User: A tyrosine in one of the target's loops stands out at this site. The target is a SLAP domain-containing protein from Scopulibacillus, possibly just one domain of it, and the binder is an 82-residue helical minibinder.

Target: MQQLLFHEKWEKALSKEDRILIEEIFHQSRGKEDLALQNIRVARNYQQDILASVLIENRTGKRVSLPFTLLYYEKSCKVAEYYFADYDLDVPPYTSMPWTFIFPADHVLNEPNLSEWHLELKKT

Starting binder: SSPLSITLDEAVEIIARHLEKYGGDEEAIRRAARRLARKYLDDPGGVFPLLFKVSLVFGAKSNEEAFELADDIRDELDRAAQ

Backbone model:
Amino acid sequence: MQQLLFHEKWEKALSKEDRILIEEIFHQSRGKEDLALQNIRVARNYQQDILASVLIENRTGKRVSLPFTLLYYEKSCKVAEYYFADYDLDVPPYTSMPWTFIFPADHVLNEPNLSEWHLELKKT
Amino acid sequence: SSPLSITLDEAVEIIARHLEKYGGDEEAIRRAARRLARKYLDDPGGVFPLLFKVSLVFGAKSNEEAFELADDIRDELDRAAQ
Repeated sequence: MQQLLFHEKWEKALSKEDRILIEEIFHQSRGKEDLALQNIRVARNYQQDILASVLIENRTGKRVSLPFTLLYYEKSCKVAEYYFADYDLDVPPYTSMPWTFIFPADHVLNEPNLSEWHLELKKT
Repeated sequence: SSPLSITLDEAVEIIARHLEKYGGDEEAIRRAARRLARKYLDDPGGVFPLLFKVSLVFGAKSNEEAFELADDIRDELDRAAQ
């Protein structure tokens, strides 16, 4: 049975509103994919980085961890790409976990409009 | 109130100094610092989620960095408010 888990630091950082939203996304998920990245929110910071928050849904019996490369798309346009290696990210089997992926501004290839976005795991 | 012996302006200065290390627009920094200071004075126990979000907005490069900055700001506010 899939479980929702928050990294220990997220427990302090979550507002009530954000916890409710994430719980809703988790309970309404109908995906069957081995690994899915469900959108929570996206924003830019003042350094022009892209902050993409997703619910990572691991539906396998194996742990999911870094490193990996993510692609940030808006529709069919690749807007950003980054190799993530330095987060303390470890998603247990059959576990969904929220996470914010920060794409540095110098890895943003096209101007984002922050709509119709998704993350993809880069194939090797 | 006796538990919080800090003014809005004092809280704003503490927060702004921490956010300034990322550079950026001074007006945006002061606006965010004022919002955070008001939240702290109104609800000091509930300010941390907003501190964390603002840390990400201003340029923290990881969740861990944003958490650390939010902790540092909260600790300094608490010490100043004693």

How do they meet?

Reply: That tyrosine, Tyr46, touches the end of binder helix 3 and Ala28 of helix 2. Helix 3 also covers the target's Ala13, while helix 4 faces its Lys9 and Lys12. All structures and binding effects here are computed, not measured, and may be mistaken.

User: What does Val57Ala do to the binder?

Reply: It outperforms the starting design in silico. Val57, in helix 3, rests against the target's Tyr46 and forms a backbone-to-backbone hydrogen bond with it. Alanine gives up the side-chain contact but keeps the bond. Valine branches at its first side-chain carbon, which suits helices poorly, so alanine may relieve strain. This variant becomes the incumbent, the design that further changes build on.

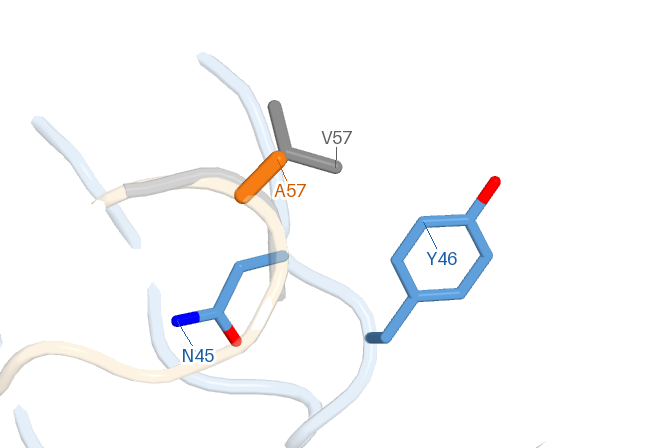
Val57Ala beside target Asn45 and Tyr46, with the old side chain in gray, the new one in orange and target residues in blue. Here and below, any dashes link polar atoms that lie close in one sampled model; the description keeps to bonds found in a majority of the models.

User: And Phe58Val, next door?

Reply: Predicted affinity is essentially unchanged. Both residues lie against the target's Tyr46 and make a backbone hydrogen bond to its Gln47, so a smaller hydrophobic group seems adequate in this setting. The incumbent keeps Phe58.

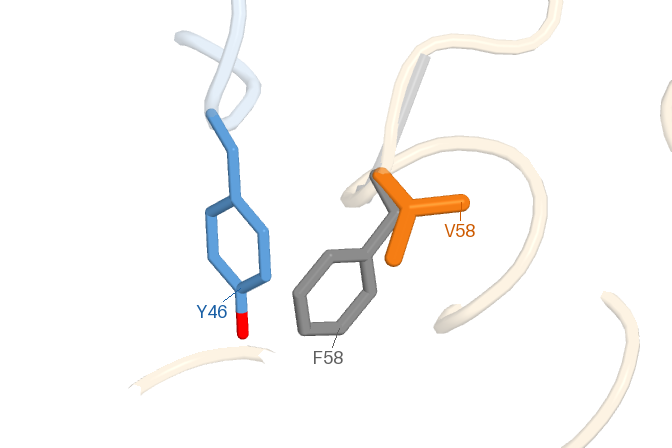
Phe58Val with target Tyr46.

User: How does Pro49Met fare?

Reply: It is strongly disfavored by the calculation. Pro49, early in helix 3, nestles against the target's Ala13, Leu14 and Ser15. With methionine, the binder cannot be placed reliably, so there are no new contacts to read. The longer side chain may not fit such a close approach.

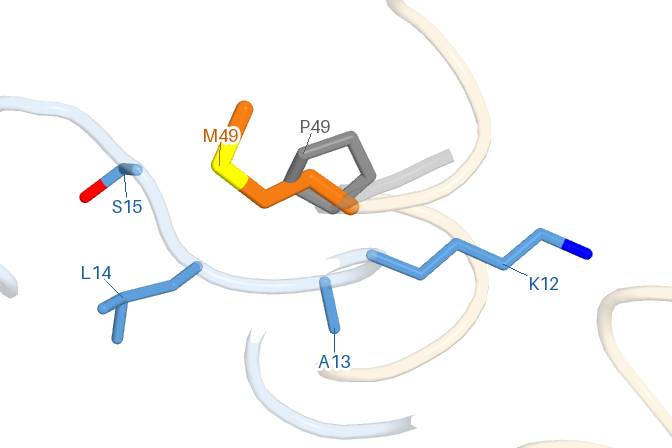
Pro49Met with target Lys12, Ala13, Leu14 and Ser15.

User: What about Gly59Phe, in the loop after helix 3?

Reply: That change is predicted to impair binding severely. Gly59 only grazes the target's Asn45 and Gln47, and the variant yields no dependable model of the complex. The ring may lack room, or the turn may need a backbone shape that glycine adopts most easily.

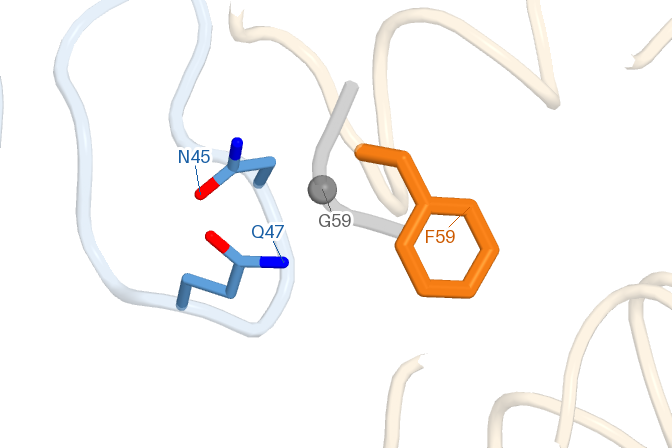
Gly59Phe with target Asn45 and Gln47.

User: Back at position 57, what happens with Ala57Met?

Reply: Predicted affinity is higher. Methionine keeps alanine's backbone bond to the target's Tyr46 and adds side-chain contact with Asn45 and Tyr46, although binder Ala28 loses touch with the tyrosine. Like alanine, methionine is unbranched and comfortable in a helix, and its reach probably lets it cover more surface. Met57 joins the incumbent.

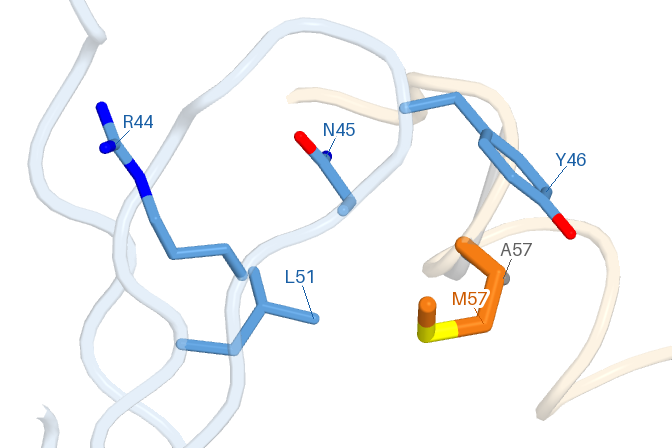
Ala57Met with target Arg44, Asn45, Tyr46 and Leu51.

User: What is the effect of Tyr22Lys in helix 1?

Reply: It underperforms the incumbent in silico. Tyr22 makes a backbone hydrogen bond to the target's Gln47, whereas lysine merely brushes that residue. Either the lost bond or the added positive charge could be responsible; this variant cannot separate them.

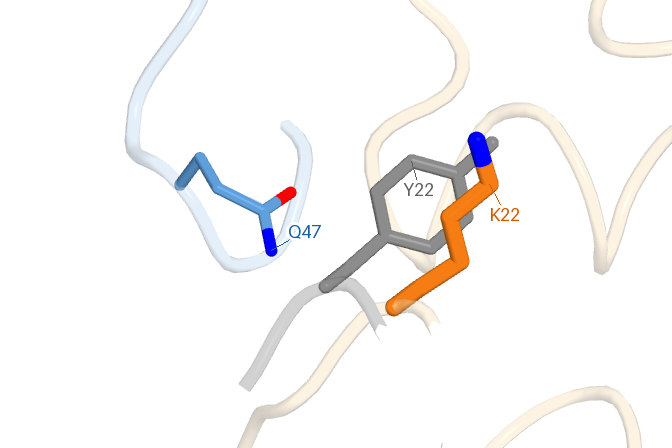
Tyr22Lys with target Gln47.

User: What does Phe58Tyr do?

Reply: The calculation disfavors it heavily. Tyrosine retains phenylalanine's contact with the target's Tyr46 and the backbone bond to Gln47, so the contacts do not explain the drop. Since nonpolar valine is tolerated earlier, the added hydroxyl may be poorly accommodated.

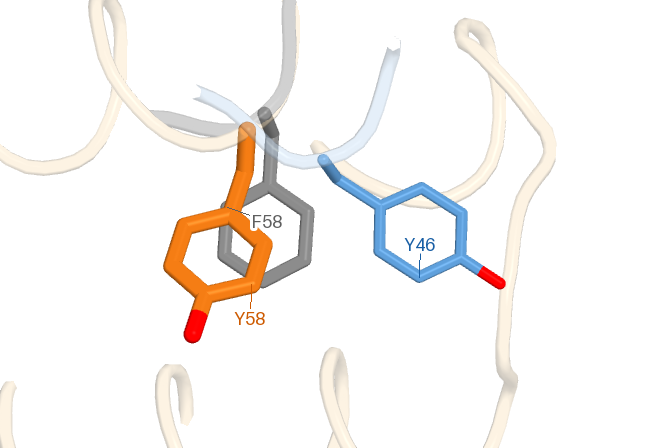
Phe58Tyr with target Tyr46.

User: And Pro49Asp?

Reply: Predicted binding stays about level with the incumbent, which keeps its proline. Aspartate still touches the target's Ala13 and Ser15 but not Leu14. Elsewhere, binder Asn63 gains contact with target Trp99, and binder Phe67 shifts from target Lys12 to Trp10 and Ala13. Set beside methionine, this suggests that position 49 needs a compact residue, not necessarily proline.

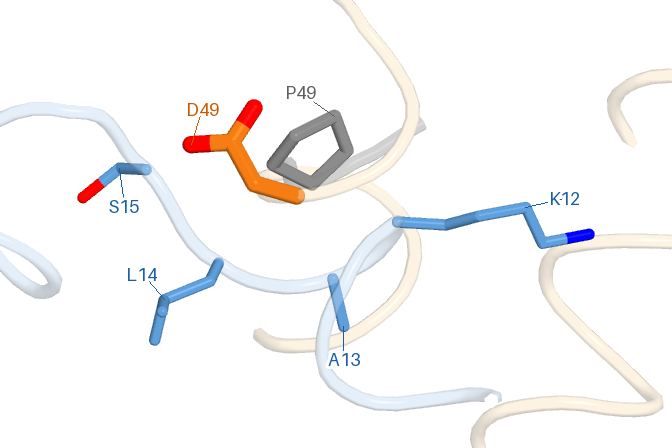
Pro49Asp with target Lys12, Ala13, Leu14 and Ser15.

User: How about Lys61His, in the loop before helix 4?

Reply: It is predicted to diminish binding. Lys61 forms a salt bridge with the target's Asp49, while histidine offers a hydrogen bond there and leans on Gln47. Binder Ala28 regains target Tyr46, but binder Asn63 loses a hydrogen bond to target Trp10. Histidine is mostly uncharged at neutral pH, so the missing charge pair is the likely cost.

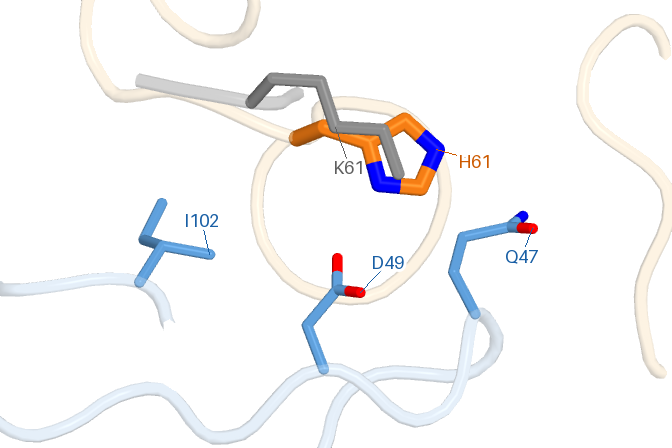
Lys61His with target Gln47, Asp49 and Ile102.

User: What happens with Tyr22Ile?

Reply: It performs about as well as the incumbent in silico, and Tyr22 stays. Isoleucine loses the backbone bond to the target's Gln47 and only skims it, and Asn63 again loses its bond to Trp10. Neither bond appears essential, so lysine's penalty at position 22 more plausibly reflects its charge or lower hydrophobicity.

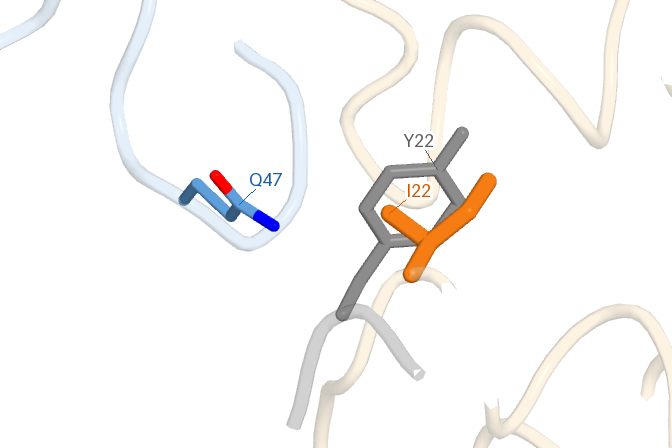
Tyr22Ile with target Gln47.

User: And Leu56Ile, in helix 3?

Reply: Predicted affinity is much lower. The backbone hydrogen bond to the target's Asn45 survives, and isoleucine touches target Leu51. Binder Lys61 also presses against Asp49, and Phe67 trades target Lys12 for Ala13. None of this explains so large a loss. Isoleucine branches next to the backbone, as valine does at 57, and may strain this end of the helix.

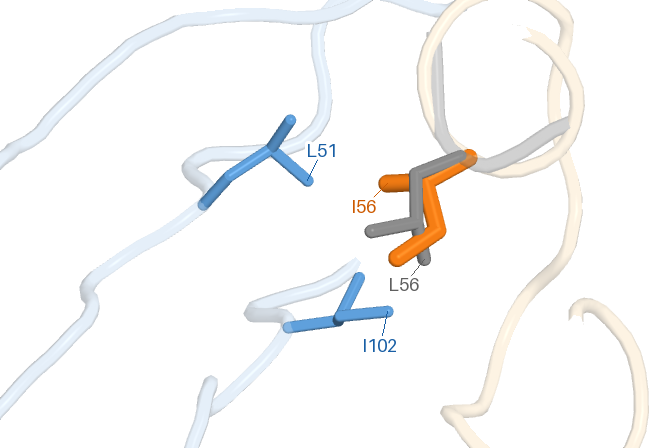
Leu56Ile with target Leu51 and Ile102.

User: What does the pair Met57Leu/Lys61Tyr do?

Reply: Together they underperform by a wide margin in silico, and no trustworthy binding arrangement emerges. The pair replaces both the methionine lying against the target's Asn45 and Tyr46 and the lysine paired with its Asp49. Losing that charge fits the histidine result, but neither change is tested alone, so the blame cannot be divided.

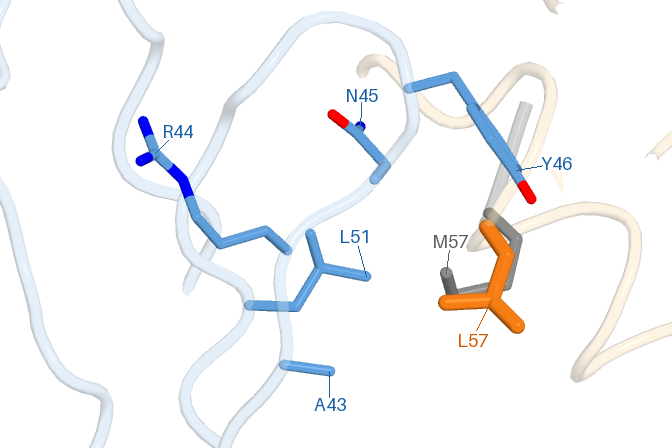
Met57Leu with target Ala43, Arg44, Asn45, Tyr46 and Leu51.

User: What about Phe67Glu, in helix 4?

Reply: The change is predicted to impair binding. Phe67 lies against the target's Lys9 and Lys12. Glutamate keeps those contacts and forms salt bridges with both, but binder Asn63 loses its hydrogen bonds to target Trp10 and the Thr100 backbone. Lysines have long hydrocarbon stems, and covering them with a ring may be worth more here than pairing with their charges.

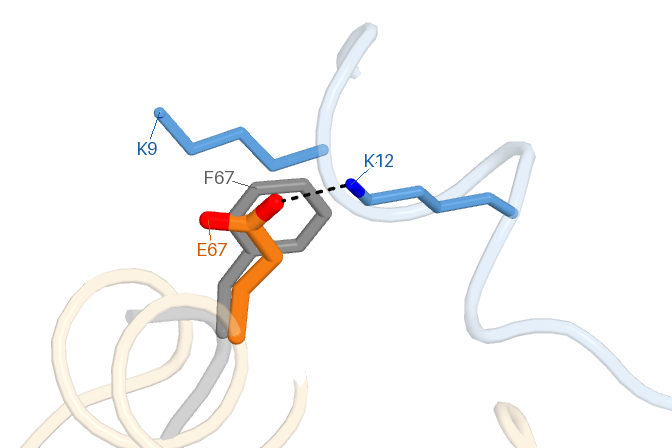
Phe67Glu with target Lys9 and Lys12.

User: How does Ala60Phe compare?

Reply: It is predicted to diminish binding sharply. Ala60, a loop residue, has only glancing contact with the target's Ile102, and with phenylalanine the position of the binder becomes uncertain. As at Gly59, the loop may be unable to house a bulky ring.

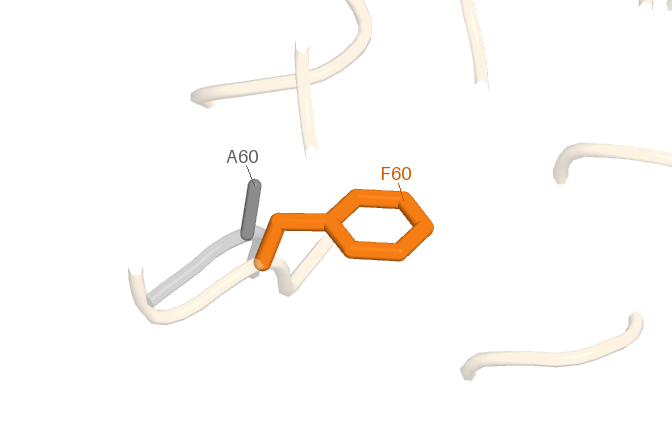
Ala60Phe, with no target residue near enough to be drawn.

User: And the two loop changes Gly23Asn/Ser62Gly?

Reply: The pair is disfavored by the calculation. Gly23 hardly reaches the target's Gln47, while asparagine there meets Tyr46. Ser62 sits against target Tyr87, but glycine has only faint contact with Tyr87 and Ile102, and neighboring Asn63 loses its bond to the Thr100 backbone. A looser loop before helix 4 could be the cause, though either change may contribute.

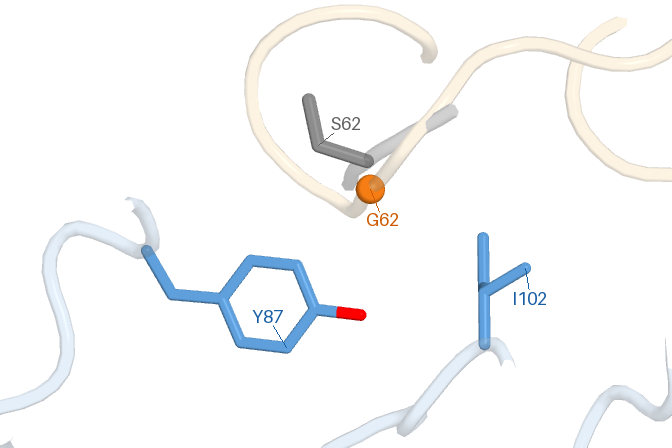
Ser62Gly with target Tyr87 and Ile102.

User: What comes of Gly24Val/Glu64Asp?

Reply: This variant is predicted to boost binding greatly, and it becomes the incumbent. Gly24, in the loop after helix 1, has no consistent target contact, whereas valine settles against Tyr46, and binder Ala28 returns to that ring too. In helix 4, Glu64 simply touches the target's Lys9, while the shorter aspartate forms a salt bridge with it. Asn63 loses its bond to Trp10. Both a better-covered tyrosine and the new charge pair could help, but their shares are unknown.

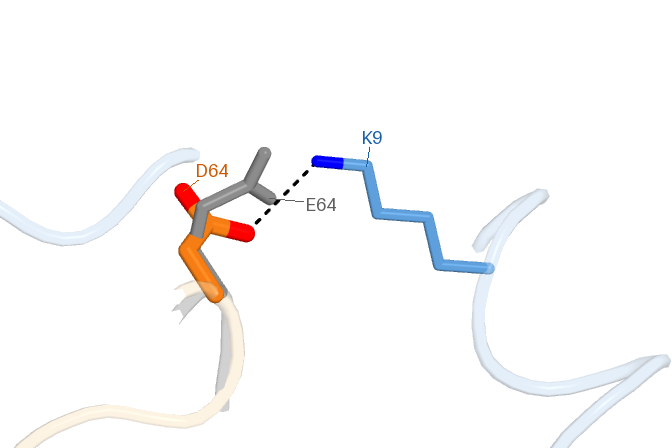
Glu64Asp with target Lys9.

User: What does Phe58Val do on this incumbent?

Reply: Here predicted affinity is lower, although the same change is neutral in the earlier setting. Valine again keeps the contact with the target's Tyr46 and the backbone bond to Gln47, so the contacts offer no explanation. With Met57 and Val24 now present, the larger ring may be needed to complete the cluster around the tyrosine. Phe58 stays.

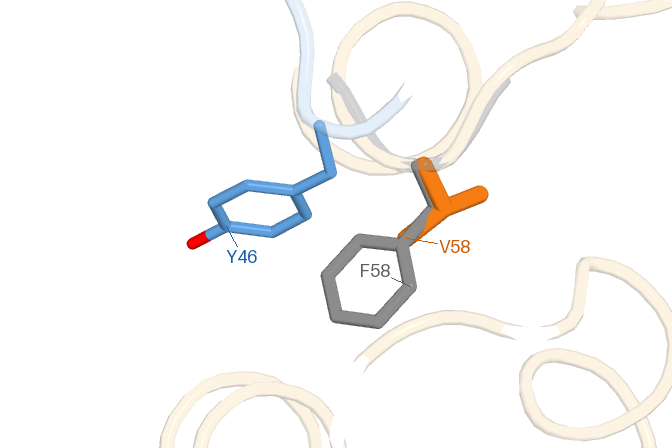
Phe58Val with target Tyr46.

User: Which design comes out best overall?

Reply: The one carrying Gly24Val/Val57Met/Glu64Asp. It far outperforms the starting binder in silico, and its interface is modelled with confidence.

Final binder: SSPLSITLDEAVEIIARHLEKYGVDEEAIRRAARRLARKYLDDPGGVFPLLFKVSLMFGAKSNDEAFELADDIRDELDRAAQ

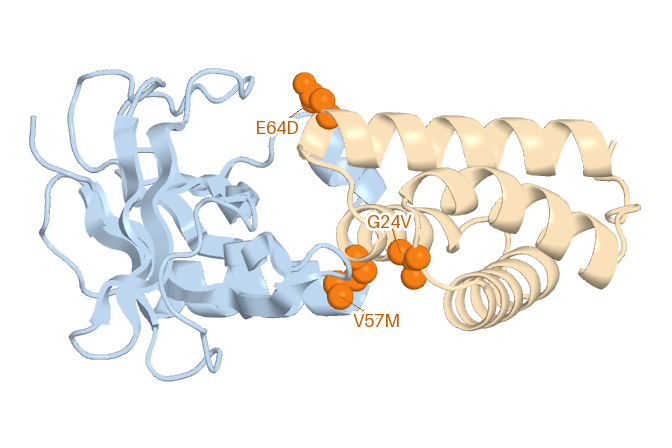
The whole final complex, with the target in pale blue, the binder in pale orange and side chains that differ from the start as orange spheres.

User: So what does this target want from a binder?

Reply: The predictions favor a nonpolar cluster around the target's Tyr46, built from binder Val24, Ala28 and Phe58. Backbone hydrogen bonds from positions 56 to 58 hold the target's Asn45, Tyr46 and Gln47, with leucine preferred at 56 and methionine at 57. Over the target's Ala13, the model keeps Phe48 and Phe52, and it favors a compact residue at 49.

The favored design also pairs charges: binder Lys61 with target Asp49, Asp64 with Lys9, Lys53 with Asp18 and Asp71 with Lys12. The last two pairs are untested, and Asp64 is only tested alongside Val24. Position 67 does better as an aromatic ring than as another acid.

The calculation argues against side chains that branch next to the backbone at 56 or 57, bulky rings at 59 or 60, methionine at 49, tyrosine or valine at 58, lysine at 22, and giving up the positive charge at 61.